# Fitting a nanobody to an acidic site on a barstar family protein

An acidic surface poses a chemical problem: carboxylates hold water tightly, and a binder that covers them must offer charges or hydrogen bonds in exchange. This site, on a barstar family protein from Paenibacillus, combines acidic helices with loops bearing aromatic and other hydrophobic side chains, so a binder has to suit both.

Target sequence: MINNNIDLTLGQPYFYIKKGDLSEFTNLLWDLRRVNEQWIARLVRGTKCNTTENLFNEFSAVFQFPWYFGENWNAFDECINDFSWLNAESYVLFISNSEALLELNMESLVTFLNIMKNTIMEWEQDRDFGAMKTSPIPFKIIFHSTEGNAQKVINKFQELGIDLVII

Starting nanobody: QVQLQESGGGLVQAGGSLRLSCAASGRTDSIYYMGWFRQAPGTEREFVAAITTKIGRTYYADSVKGRFTISIDKAKNTVYLQMNSLKPEDTAVYYCAAQTGRRSRNAEYYWGQGTQVTVSS

Backbone model:
């Protein structure tokens, strides 16, 4: 998996895109899980995240957000930066069909991507306030897009400050 | 430029209860964690409980789980520690603490003066 131009250690790159068939993307997820059981790799379906509400539902289900999850950006930010219920050596977020991700709300897409950029950087810092001690943990995001949509996704994310490494 | 003022300590018999308060003043908008630590003579300061100021997520040391409850009144910038079923080993100086931000880099830490809790057998 490291030899496929995906770096799951601390530092850049943080964001990748795989173009092509969804089946190839899900095979990559399975291959990654087989290489290291200490990584938490989870699939978020971009087609189930076309609105902000749908994104909150998909992430809550995929990452098992606690029962107290309020369905707003502040609560989302808190949960994705807590993960005290999902201890791991690395987090890898797979997002399929990224052309559909928040396609009905561009302002939410900007907000989401900004939260995720900050989240990745924050996970690379220590956390040490009493019982909440963690060492730096890599957090990587691997996007998927169909071949026909890939260049549009790459361009859109680049305009929003996200440079995707093609794999 | 955050000040923390504790109150509510005192002497109580084993099995009794006390409620500590910690009022924060100054530039409190940057505080992410507030909590309580304690130190008995001849020991290191130890974590007791913490709460996040944004959504109120709570954390407890194993030694106090089920007996102590931390809460926050955001309007008053005040954190409370309700201590029930007190034991002599809970005897210590209790310090209110605050941390800016969620992570250690560039975090600032603030401490109160401490309040004595004495639990007699």
């Amino acid at each position: 998996m490291i030899n496929n131009n995906i770096d799951l250690t601390l530092g850049q790159p943080y964001f990748y895109i795989k173009k092509g068939d969804l089946s190839e993307f899900t095979n990559l997820l399975w291959d990654l899980r087989r290489v290291n059981e200490q990584w938490i790799a989870r699939l978020v379906r971009g087609t189930k995240c076309n609105t902000t509400e749908n994104l909150f539902n998909e992430f809550s289900a995929v990452f098992q957000f606690p029962w107290y999850f309020g369905e707003n950006w502040n609560a989302f930010d808190e949960c994705i930066n807590d993960f005290s219920w999902l201890n791991a050596e690395s987090y890898v977020l797979f997002i399929s069909n990224s052309e559909a991700l928040l396609e009905l709300n561009m302002e939410s897409l900007v907000t989401f991507l900004n939260i995720m950029k900050n989240t990745i950087m924050e996970w690379e810092q220590d956390r040490d306030f009493g019982a909440m001690k963690t060492s730096p943990i890599p957090f990587k995001i691997i996007f998927h897009s169909t071949e026909g949509n890939a260049q549009k996704v790459i361009n859109k994310f680049q305009e929003l400050g996200i440079d995707l490494v093609i794999i | 430029q955050v000040q923390l003022q504790e109150s509510g300590g005192g002497l109580v018999q084993a099995g009794g209860s006390l409620r500590l308060s910690c009022a924060a003043s100054g530039r409190t908008d940057s505080i992410y964690y507030m909590g309580w630590f304690r130190q008995a003579p001849g020991t290191e300061r130890e974590f007791v409980a913490a709460i996040t100021t944004k959504i109120g997520r709570t954390y407890y040391a194993d030694s106090v789980k089920g007996r102590f409850t931390i809460s926050i009144d955001k309007a008053k910038n005040t954190v409370y520690l309700q201590m029930n079923s007190l034991k002599p080993e809970d005897t210590a100086v209790y310090y209110c603490a605050a941390q800016t931000g969620r992570r250690s880099r560039n975090a600032e830490y603030y401490w109160g003066q401490g309040t004595q809790v004495t639990v007699s057998s």

All structures and binding outcomes here were computed, and none was measured. Residues are numbered sequentially along each chain, not by an antibody scheme.

In the starting model, the nanobody's Tyr33, Phe37, Ala50, Ala97 and Gln99 surrounded target Phe129. Among its binding loops, CDR2 faced target Asp77, Glu78 and Asp82, while CDR3 ran alongside target residues 122 to 127. Each mutant was made from, and compared with, the best design so far, called the working design.

## Gln99Trp

Gln99Trp, in CDR3, was predicted to bind far more weakly. The glutamine had rested against target Phe129, and the mutant could not be placed reliably on the target. The bulky indole probably left too little room for that ring.

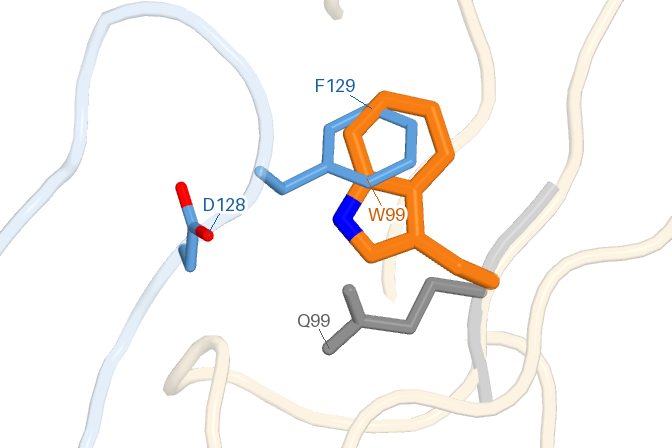
Gln99Trp laid onto the earlier pose near target Asp128 and Phe129, with the old side chain gray, the new one orange and target residues blue. In every panel, a dashed line is a polar contact in that particular model; the text goes by what most predictions agree on, which may be fewer bonds.

## Arg57Tyr

Predicted binding improved with Arg57Tyr in CDR2, and this mutant became the working design. Arginine had formed a salt bridge with target Asp82 and hydrogen bonds to target Tyr68 and Ser84, whereas tyrosine simply leaned on Ser84.

Its neighbors adjusted: binder Ile55 gained a backbone hydrogen bond to target Tyr68 and contact with Asp82, and binder Tyr32 moved its hydrogen bond from target Glu78 to Asp82. A better-seated loop may have outweighed the lost salt bridge.

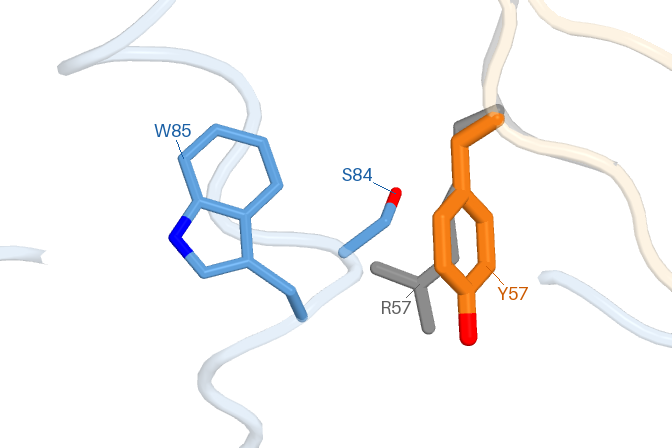
Arg57Tyr beside target Ser84 and Trp85, with the old binder laid onto the new pose.

## Tyr33Thr

The CDR1 substitution Tyr33Thr ranked far worse. Tyrosine had lain against target Phe129 and Met132, and no dependable binding arrangement emerged without it. A short, branched threonine presumably could not reach across this hydrophobic pair.

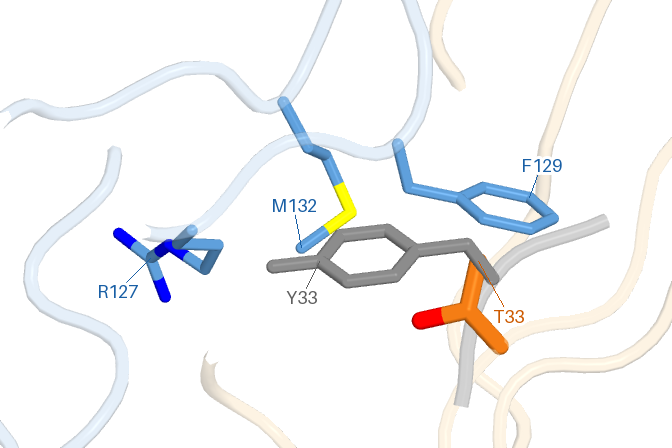
Tyr33Thr with target Arg127, Phe129 and Met132.

## Met34Gln and Tyr109Trp

Together, Met34Gln in CDR1 and Tyr109Trp in CDR3 were computed to be unfavorable. Position 34 only grazed target Phe129 before and after. Trp109 pressed against that ring, which tyrosine had scarcely reached, and binder Gln99 gained a hydrogen bond to the backbone of target Asp128. These added contacts do not explain the decline, and neither substitution can be blamed alone.

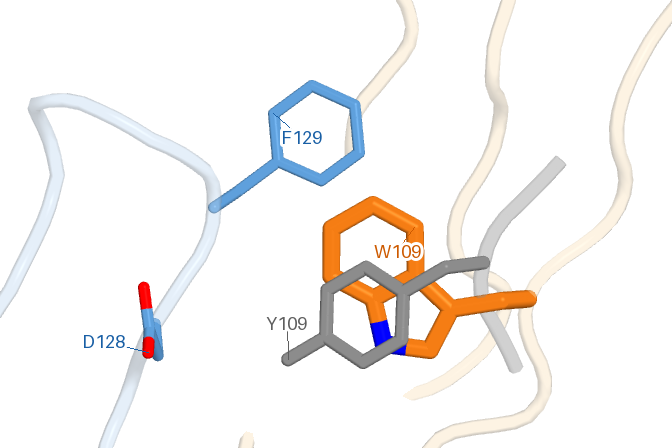
Tyr109Trp with target Asp128 and Phe129.

## Tyr57Trp

Tyr57Trp reduced predicted binding. In place of tyrosine's contact with target Ser84, the indole spread over target Pro66, Tyr68, Glu78, Cys79, Asp82 and Trp85. Meanwhile, binder Ile55 lost its hold on target Tyr68 and Asp82, and binder Tyr32 lost its hydrogen bond to Asp82. Covering carboxylates while removing polar partners may have cost more than the wider contact earned.

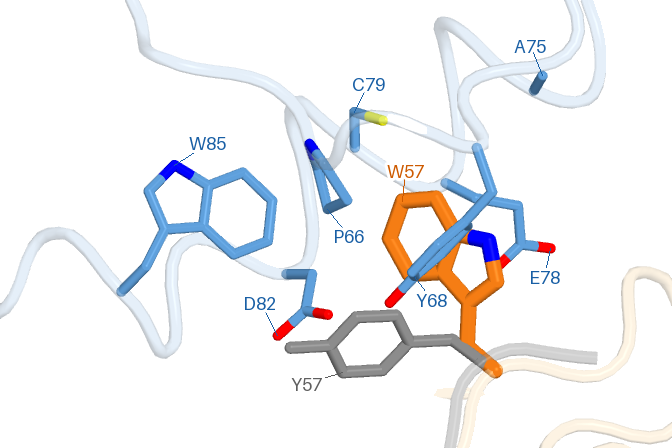
Tyr57Trp among target Pro66, Tyr68, Glu78, Cys79, Asp82 and Trp85.

## Ser104Tyr

In CDR3, Ser104Tyr was predicted to destabilize the complex greatly. Serine had paired backbone to backbone with target Asp126 and made further hydrogen bonds to the main chain of Asp126 and Asp128. The mutant had no trustworthy pose, suggesting that such closely approaching chains could not accommodate a ring.

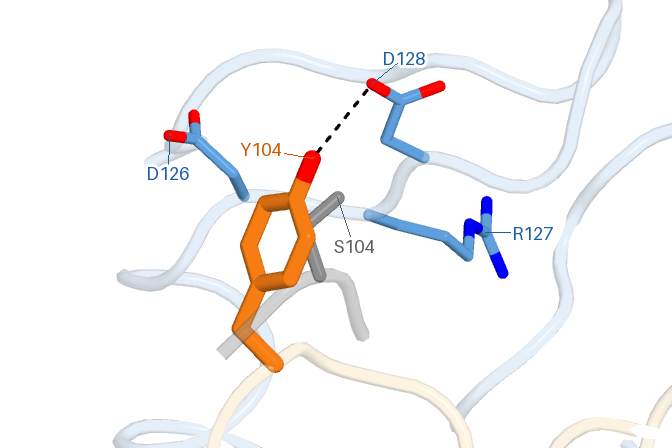
Ser104Tyr with target Asp126, Arg127 and Asp128.

## Arg102Asn

Arg102Asn, also in CDR3, was predicted to bind much more weakly. Arginine had formed salt bridges with target Asp77 and Glu122 while lying against Asn81. The mutant's placement was uncertain, plausibly because a short, neutral amide could not link the two acids.

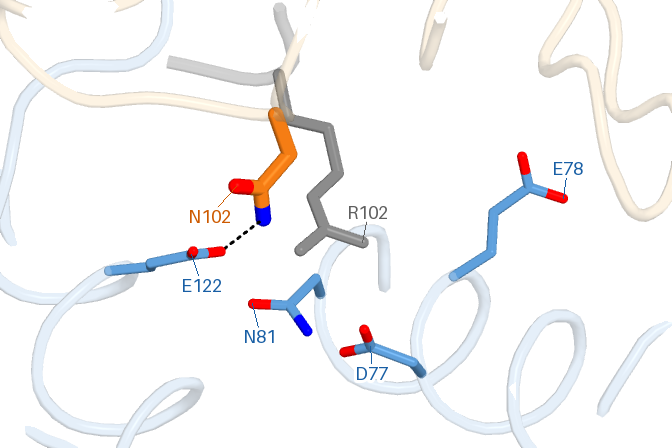
Arg102Asn with target Asp77, Glu78, Asn81 and Glu122.

## Arg105Ser

Arg105Ser, further along CDR3, was computed to be favorable and was carried forward. Arginine had touched target Gln125 without forming a salt bridge, and serine made a hydrogen bond to that glutamine. Elsewhere, binder Tyr32 lost its bond to target Asp82. Even on an acidic target, a positive charge with no partner appeared dispensable.

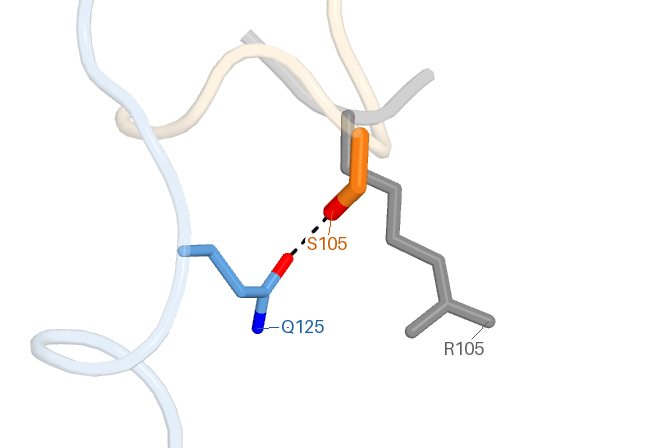
Arg105Ser beside target Gln125.

## Ser104Thr and Ser105Asn

The mutant combining Ser104Thr and Ser105Asn was predicted to bind more tightly and became the working design. Thr104 kept the backbone pairing with target Asp126 and traded serine's other hydrogen bonds for packing that extended to target Arg127 and Asp128. Asn105 rested against target Gln125 without serine's hydrogen bond. Threonine's extra methyl may have improved the fit, but neither substitution was tested alone.

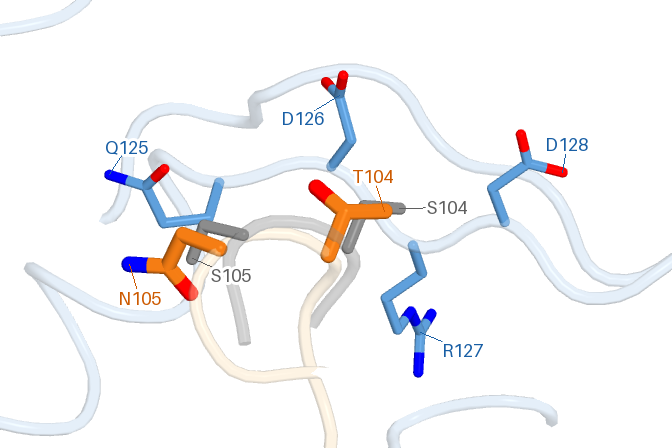
Ser104Thr and Ser105Asn along target Gln125, Asp126, Arg127 and Asp128.

## Tyr33Phe

Tyr33Phe, which removed only a hydroxyl, ranked worse. The ring still met target Phe129 and Met132. Binder Tyr59 lost contact with target Ala131, while binder Thr104 and Asn105 gained hydrogen bonds. These mixed changes leave the preference for tyrosine unexplained.

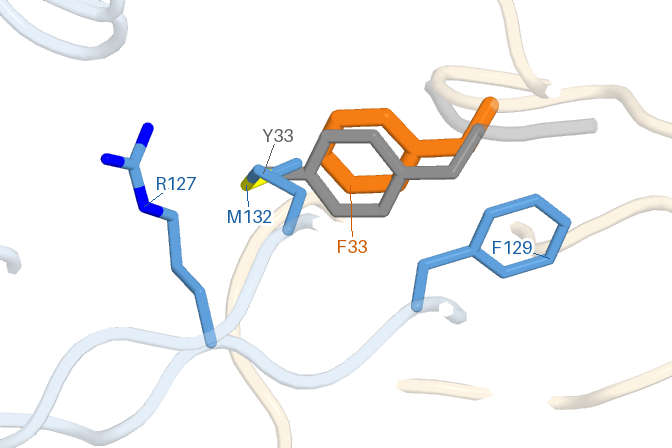
Tyr33Phe with target Arg127, Phe129 and Met132.

## Tyr57Ile

Predicted binding was reduced by Tyr57Ile. Tyrosine by now lay against target Ser84 and Trp85, but isoleucine met Tyr68, Glu78 and Asp82 instead. Binder Ile55 lost its backbone bond to target Tyr68 and its contact with Cys79. New hydrogen bonds from binder Tyr32 and Thr52 to target Glu78 apparently did not compensate.

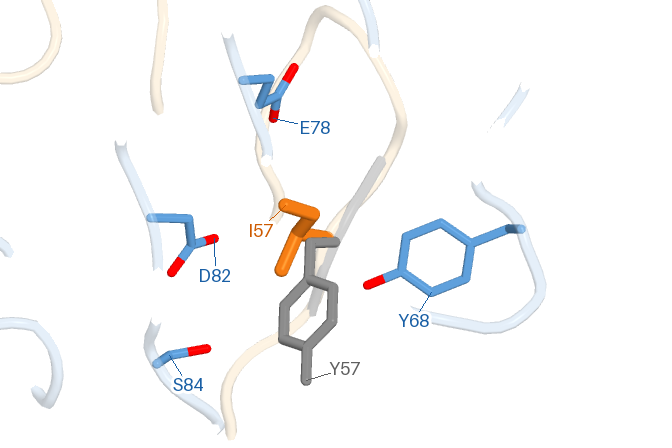
Tyr57Ile with target Tyr68, Glu78, Asp82 and Ser84.

## Tyr57Phe

Tyr57Phe was predicted to destabilize the complex. Without its hydroxyl, the ring left target Ser84 and contacted Pro66, Tyr68, Cys79 and Asp82 as well as Trp85. Binder Ile55 lost contact with target Asp82, while binder Tyr59 gained a hydrogen bond to that acid and parted from target Ala131. The hydroxyl may have favored a ring position that left room for Ile55.

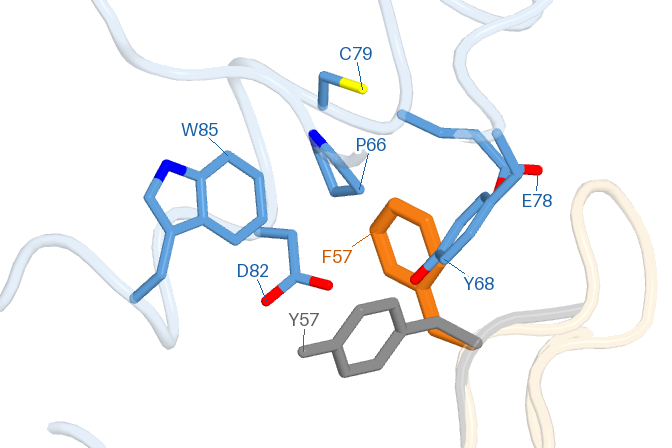
Tyr57Phe among target Pro66, Tyr68, Glu78, Cys79, Asp82 and Trp85.

## Lys54Ile

The CDR2 substitution Lys54Ile was computed to be unfavorable. Isoleucine kept lysine's contact with target Glu78, added a backbone hydrogen bond to it and reached target Asn74. However, binder Ile55 lost its bond to target Tyr68 and its contact with Asp82. That shift, or the removal of positive charge beside an acidic helix, could account for the result.

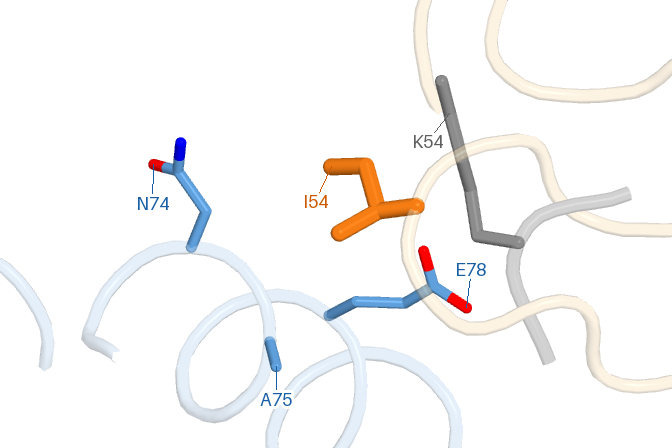
Lys54Ile with target Asn74, Ala75 and Glu78.

## Tyr57Arg

Restoring the original residue with Tyr57Arg ranked far worse. Arginine regained its salt bridge to target Asp82 and its hydrogen bond to Ser84, but tyrosine's packing against Ser84 and Trp85 disappeared. Binder Ile55 also lost its bond to target Tyr68 and its contacts with Cys79 and Asp82. Again, the seating of the loop seemed to matter more than the charge pair.

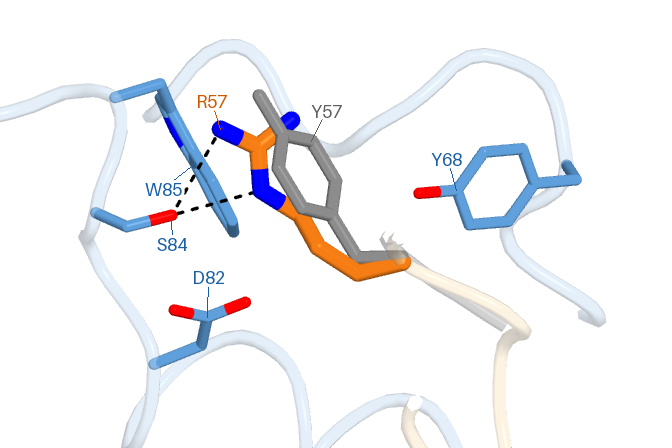
Tyr57Arg with target Tyr68, Asp82, Ser84 and Trp85.

## Ala98Asp

Ala98Asp, at the base of CDR3, sharply reduced predicted binding. Both residues made only glancing contact with target Phe129, and binder Tyr59's separation from target Ala131 hardly explains so large an effect. A carboxylate may have been poorly tolerated near the nanobody's core or near an acidic partner.

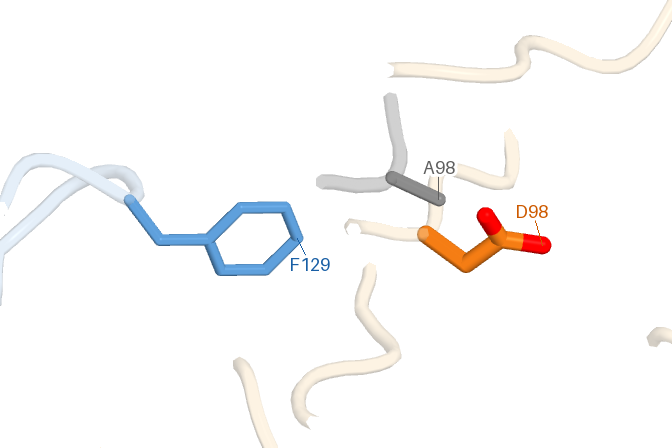
Ala98Asp near target Phe129.

## Tyr57Leu

The Tyr57Leu mutant was predicted to bind more weakly. Like isoleucine, leucine exchanged target Ser84 and Trp85 for Tyr68, Glu78 and Asp82, and binder Ile55 lost its links to target Tyr68 and Cys79. Every replacement for Tyr57 cost Ile55 some packing, which suggests that these binder positions worked together.

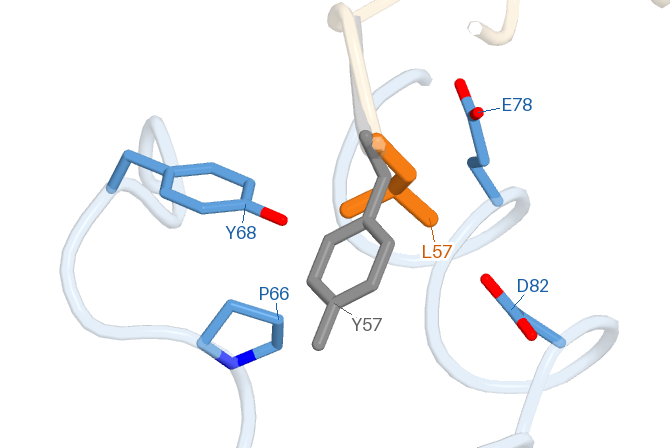
Tyr57Leu with target Pro66, Tyr68, Glu78 and Asp82.

## Arg102Asn alongside Thr104 and Asn105

Repeated in the altered CDR3, Arg102Asn was computed to be strongly unfavorable. This time the contacts could be read: asparagine made a hydrogen bond to the backbone of target Asn81, but the salt bridges to Asp77 and Glu122 were gone. Binder Tyr33 and Ile55 also lost contacts, suggesting that the arginine helped position the wider interface.

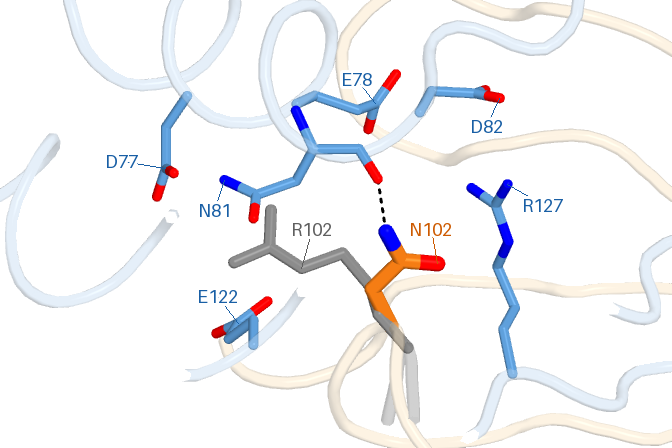
Arg102Asn with target Asp77, Glu78, Asn81, Asp82, Glu122 and Arg127.

## The resulting design

The best design overall carried Arg57Tyr, Ser104Thr and Arg105Asn, the last reached by way of serine. It ranked far better than the starting nanobody, and its interface was predicted with moderate confidence.

Final sequence: QVQLQESGGGLVQAGGSLRLSCAASGRTDSIYYMGWFRQAPGTEREFVAAITTKIGYTYYADSVKGRFTISIDKAKNTVYLQMNSLKPEDTAVYYCAAQTGRRTNNAEYYWGQGTQVTVSS

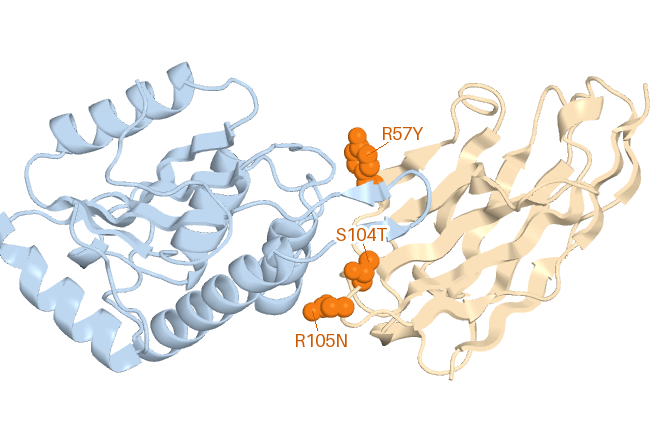
The whole final complex, with the target pale blue, the binder pale orange and side chains that differ from the start as orange spheres.

## What this target wants from a binder

The predictions favored positive charge where it had partners, above all binder Arg102 spanning target Asp77 and Glu122. Binder Arg103 also paired with Glu122 but was never varied. Lysine was preferred to isoleucine at binder position 54, whereas a small, neutral polar residue served at 105.

For packing, they favored binder Tyr33 against target Phe129 and Met132, and binder Tyr57 against target Ser84 and Trp85, with binder Ile55 seated on the acidic helix. Both tyrosines did better than phenylalanine. Binder position 104 suited a compact residue, such as threonine, that preserved the backbone pairing with target Asp126.

On the binder, the predictions argued against large rings at 99 or 104, aspartate at 98, and shortening the side chain at 33 or 102. They also disfavored contacts gained at the expense of Ile55, so each substitution is best judged together with what happens to its neighbors.